The target is the helicase ATP-binding domain of reverse gyrase subunit B from Nanoarchaeum equitans.

Target sequence: FIRAYKGYSFSIIAPTGMGKTTFALVNALYWGKKGKKVYIIVPTRTLVKQLYEKINVFAERVGFDNIIVAYYGNNKQKKEAKELIKDGAFSILITSNQFLSRNFDLLKNNYFDIIFADDVDSIMKSSKNIDRILYLLGFSETTIEKAMQLIKLKISGKDLE

Starting minibinder: MSEFQRAGRNPAFREALEAVADDPDAIVVLVGPRGGIGPDVSSDLGRASLVFLLRLRRLVETGRDTREAVREAKRLYAAALLEIARRRS

All structures and outcomes here are computed predictions, not measurements, and real binding may differ.

## Variant 1: G46M + V60W

G46M + V60W left predicted binding unchanged. In the binder's helix 3, M46 rested against target F139, which glycine had only grazed, while W60 met the same target residues as valine, M124 and S127. The added bulk brought no net benefit, so the starting design remained the parent sequence.

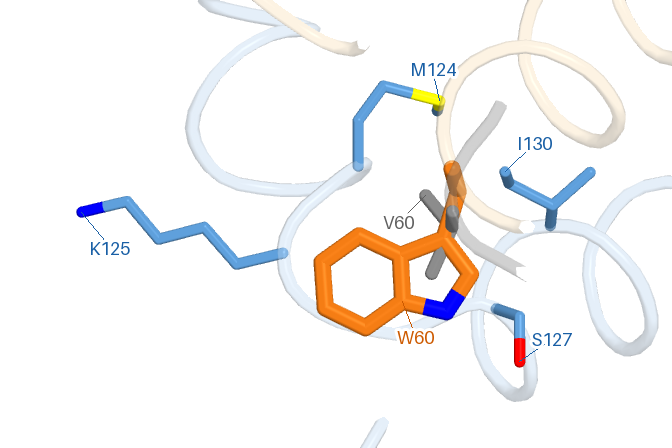
V60W beside target M124, K125, S127 and I130, with the old side chain gray, the new one orange and target residues blue. Dashes in these pictures mark polar contacts in a single prediction; the discussion ignores those that don't recur across predictions.

## Variant 2: V20L + L81K

V20L + L81K was computed to be unfavorable. Binder V20 in helix 2 and L81 in helix 4 had covered target I13 and I12, respectively. The variant could not be placed reliably. Putting a charge beside I12 may have been costly, but neither swap was tested alone.

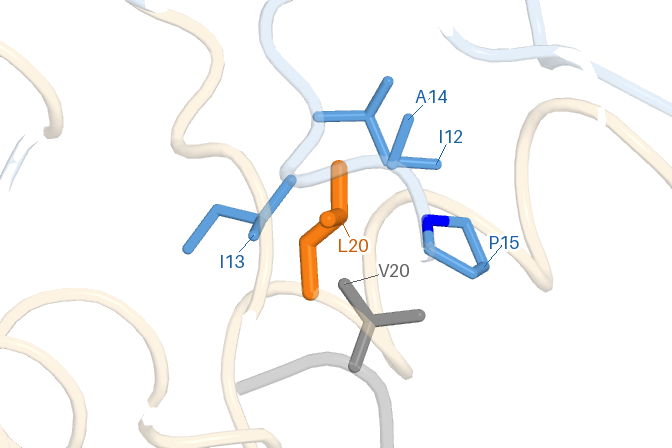
V20L overlaid on the parent's pose, near target I12, I13, A14 and P15.

## Variant 3: R57Y

R57Y reduced predicted binding. This helix 3 arginine had lain against target I130 and formed a salt bridge with D131. Tyrosine touched both and also reached target S127 and M148, but its neutral ring apparently could not make up for the lost charge pair.

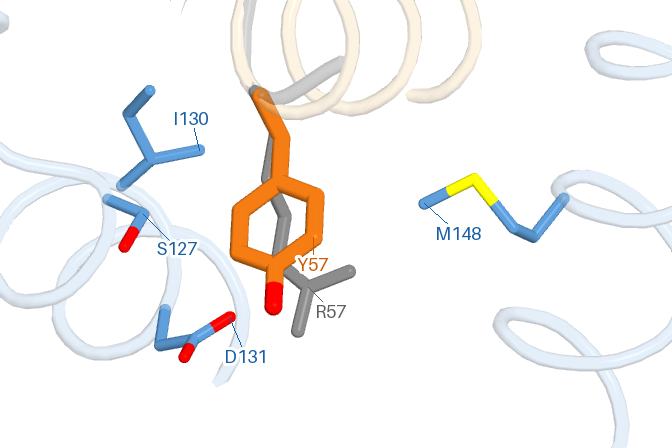
R57Y among target S127, I130, D131 and M148.

## Variant 4: L50H + V70L

The L50H + V70L variant was expected to be a weaker binder. L50 in helix 3 had sat against target F139 and A147, and V70 in helix 4 against target M124. No dependable pose emerged. Polar histidine plausibly suited its nonpolar surroundings poorly, though V70L may have contributed.

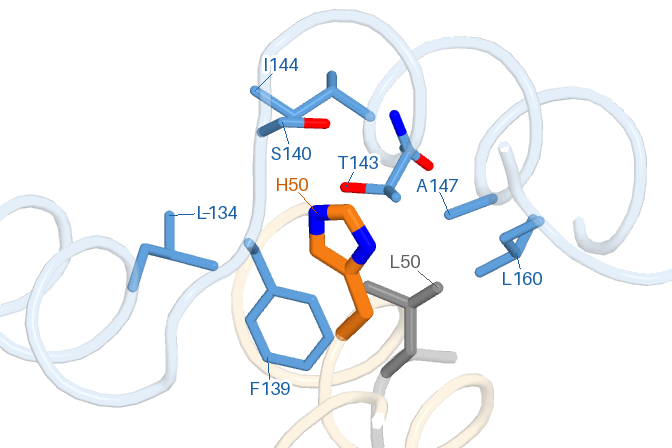
L50H with surrounding target residues, including L134, F139, I144 and A147.

## Variant 5: F4W

F4W was computed to be neutral. Neither ring at this helix 1 position held a consistent contact with the target, which may explain why size mattered little.

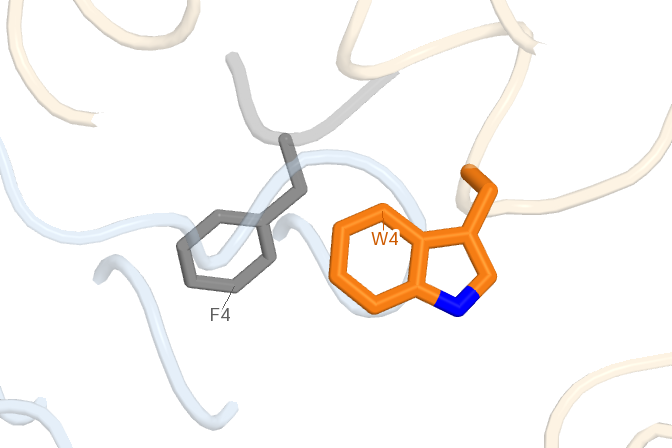
F4W, with the old binder overlaid on the new pose and no target residue close enough to show.

## Variant 6: G35S

G35S greatly improved predicted binding. The glycine, in the loop after the binder's strand, had no lasting partner, whereas serine made a backbone hydrogen bond to target K36 and leaned on D113.

The pose also shifted. Binder V29 and V31 gained contact with target I114, and binder D23 with target T16, while contacts from binder F13, L17 and R34 to target F10, I12 and Y111 were lost. Anchoring the loop may have seated the neighboring strand better. This variant became the parent sequence.

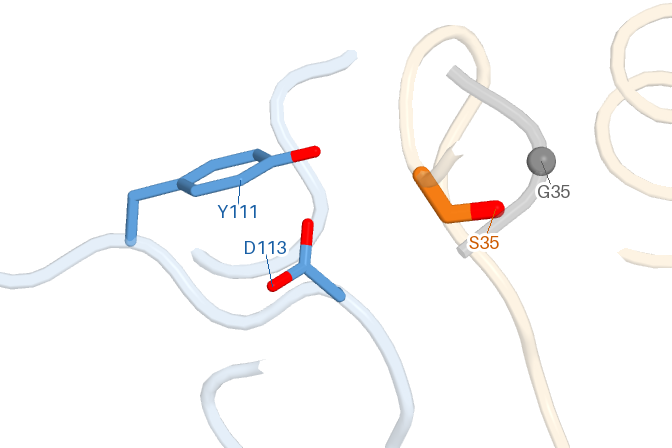
G35S beside target Y111 and D113.

## Variant 7: F13S

With F13S, predicted binding was unchanged. The helix 2 phenylalanine had touched target S11, and serine found no regular partner, suggesting that this contact was dispensable.

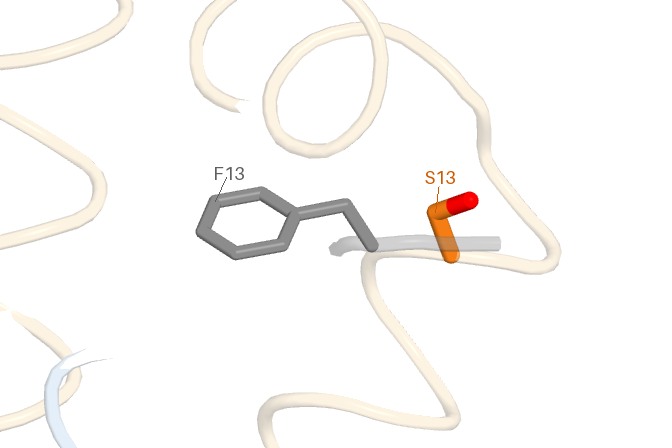
F13S, with the old binder superimposed on the new pose and no target residue near enough to draw.

## Variant 8: I27F + V29P

I27F + V29P made no appreciable difference to predicted binding, although the pose moved. Just before the binder's strand, F27 left target K20 but reached a wider patch including A24, I40, V42 and L51. Within the strand, P29, lacking an amide hydrogen, lost valine's backbone hydrogen bond to target I12, along with packing against I12 and I114. Gains and losses may have canceled.

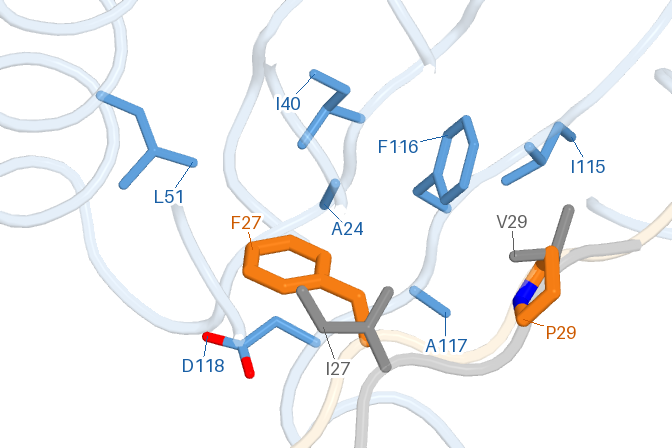
I27F + V29P near target A24, I40, L51 and I115 through D118.

## Variant 9: F4L

F4L was computed to be unfavorable. In the parent carrying S35, binder F4 lay against target F10. Leucine lost that contact, the pose shifted, and binder V60 and V70 parted from target M124. The ring may have mattered now that it had a partner, which it lacked when F4W was tried.

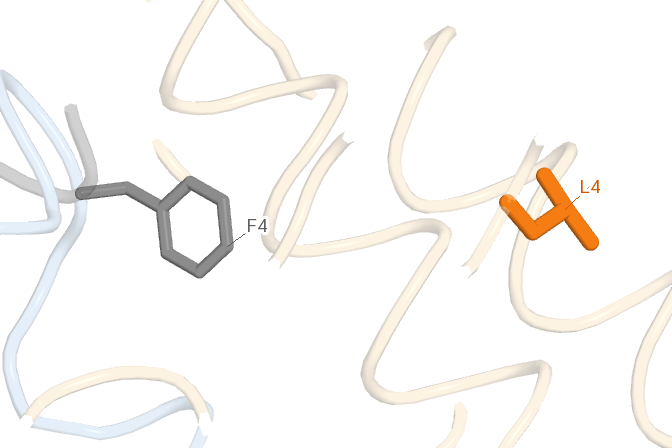
F4L, with the old binder overlaid on the new pose and no target residue within drawing range.

## Variant 10: V29L

Predicted binding was reduced by V29L. Leucine kept contact with target I114 and F116 but lost both the packing and the backbone hydrogen bond with I12. Beta-branched valine probably supported the strand geometry better. Proline had lost that bond without a net penalty, but there I27F may have compensated.

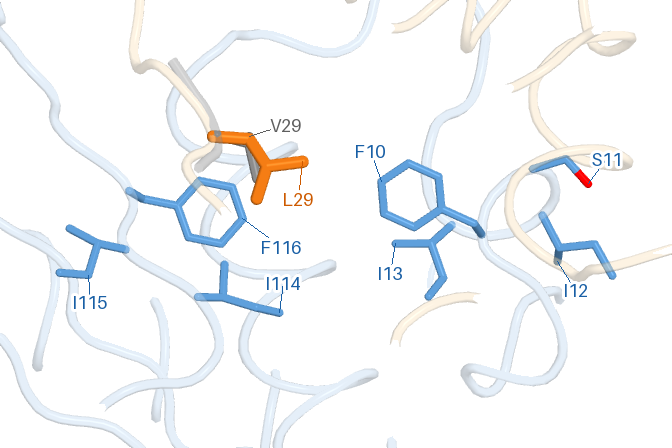
V29L between target F10 through I13 and I114 through F116.

## Variant 11: D65F

The D65F variant was expected to be a stronger binder. Aspartate, in the loop between helices 3 and 4, had only brushed target M124. Phenylalanine settled against target D121, M124 and K125, while binder V60 and V70 gave up their M124 contacts. Covering the methionine with a ring and removing a negative charge near D121 could both have helped. D65F joined G35S in the parent sequence.

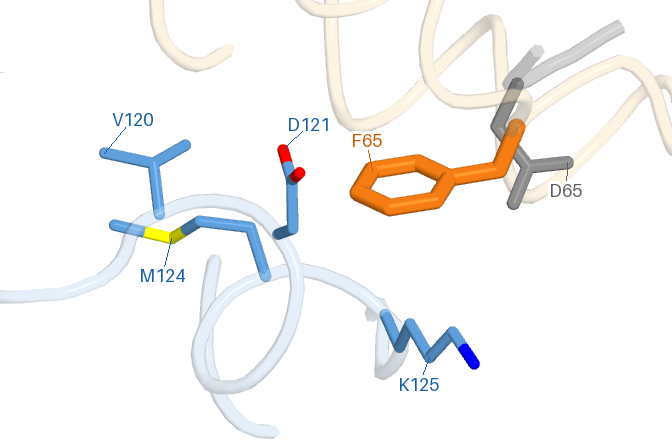
D65F beside target V120, D121, M124 and K125.

## Variant 12: D23E + L30A

D23E + L30A reduced predicted binding. The binder's loop residue D23 had hydrogen-bonded to target T16, including its backbone, and the longer glutamate lost this hold. In the strand, A30 preserved the backbone bond to target I115 but offered less nonpolar bulk. Either swap could have been responsible.

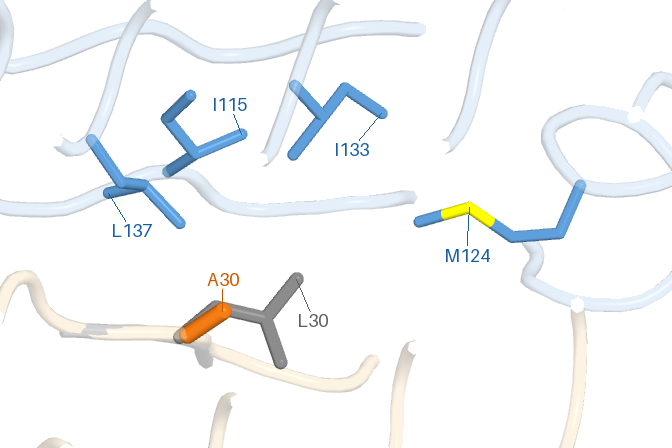
L30A near target I115, M124, I133 and L137.

## Variant 13: G38E

G38E left predicted binding about the same. Glutamate gave this previously unengaged loop position a contact with target F10, while binder E3 lost a hydrogen bond to target Y30. The parent sequence stayed as it was.

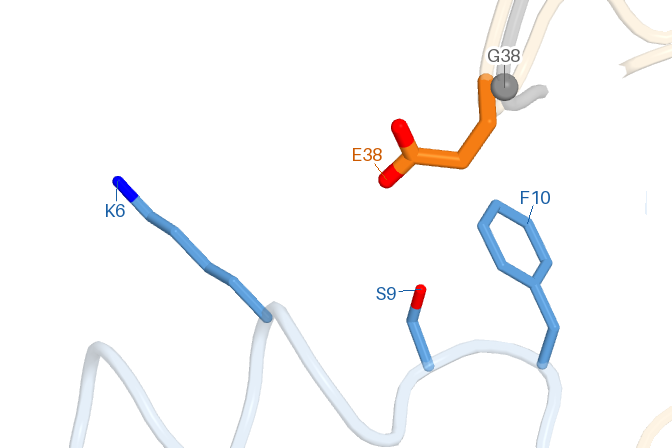
G38E near target K6, S9 and F10.

## Variant 14: L54V

L54V was computed to be neutral. The shorter helix 3 side chain no longer reached target I144 but still met A147, M148 and I151, apparently enough of this nonpolar patch.

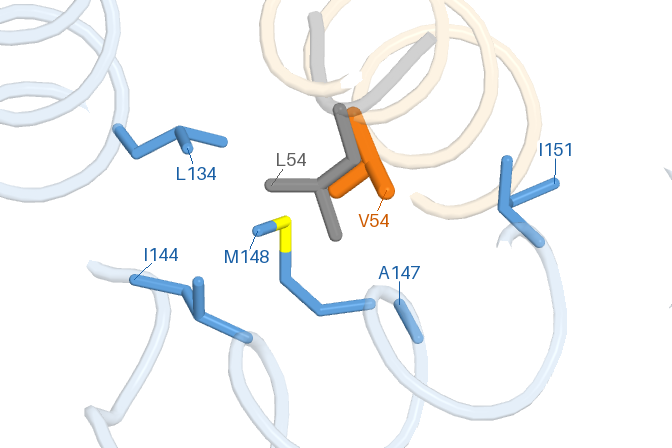
L54V facing target L134, I144, A147, M148 and I151.

## Variant 15: V20W + G38E

V20W + G38E was computed to be favorable. In helix 2, valine had touched target I13, A14 and P15. Tryptophan touched only I13, which binder L17 now reached too, and binder E38 hydrogen-bonded to target S11.

Since G38E alone had been neutral on the same parent, the gain seemed to need W20, by itself or together with E38. The contacts did not clearly explain why. Both swaps entered the parent sequence.

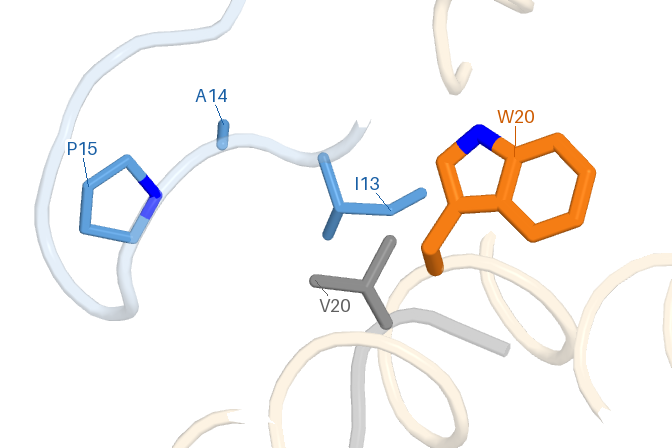
V20W beside target I13, A14 and P15.

## Variant 16: G46K

The G46K variant was expected to be a weaker binder. Lysine in helix 3 pressed against target F139, which glycine had scarcely reached. Methionine had been tolerated here alongside V60W, so charge next to a nonpolar ring was a likelier problem than size.

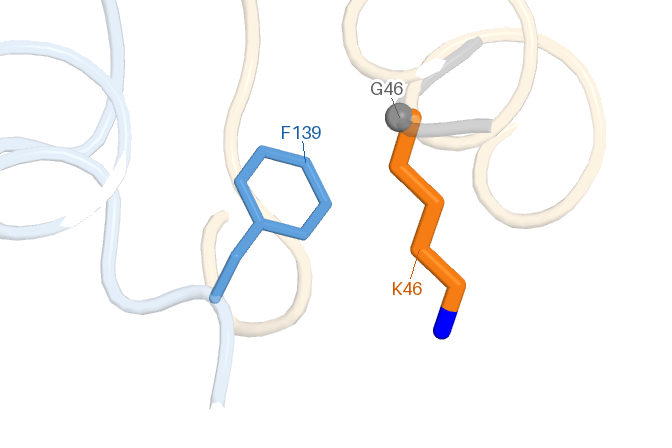
G46K beside target F139.

## The final design and what the predictions favor

The best design carried V20W + G35S + G38E + D65F. Its predicted binding was greatly improved over the start, and its interface was modeled with confidence.

Final sequence: MSEFQRAGRNPAFREALEAWADDPDAIVVLVGPRSGIEPDVSSDLGRASLVFLLRLRRLVETGRFTREAVREAKRLYAAALLEIARRRS

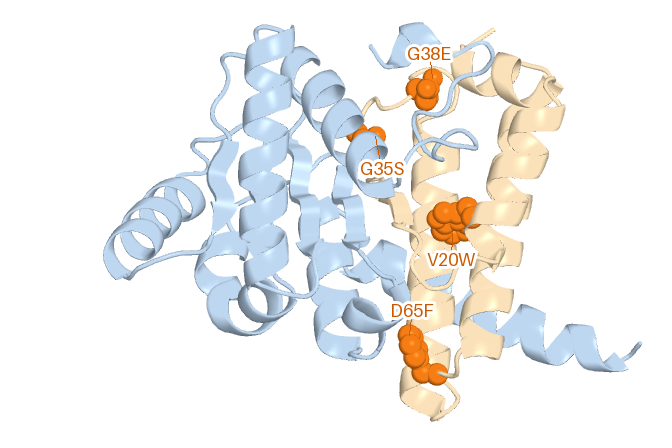
The final complex, with the target pale blue, the binder pale orange and side chains that differ from the start as orange spheres.

The predictions favor a binder whose V28, L30 and G32 pair through the backbone with target A117, I115 and D113. Valine suits binder position 29, and serine at 35 ties the following loop to target K36.

Nonpolar side chains cover the nearby target helices: binder L50, L53 and L54 lie along the surface from target I130 to I151, and an aromatic ring at binder position 65 covers target M124. Binder R57 supplies a positive partner for target D131. Along the target's S11 to I13 loop, the predictions favor hydrophobic binder residues at 4, 17, 20 and 81, with W20 accompanied by a hydrogen-bonding E38.

They disfavor replacing the salt-bridging R57 with tyrosine, placing lysine at 46 and, once S35 is present, leucine at 4 or 29. V20L + L81K, L50H + V70L and D23E + L30A are also disfavored, though only as pairs. Extra contact alone, as with G38E, was not enough to improve predicted binding.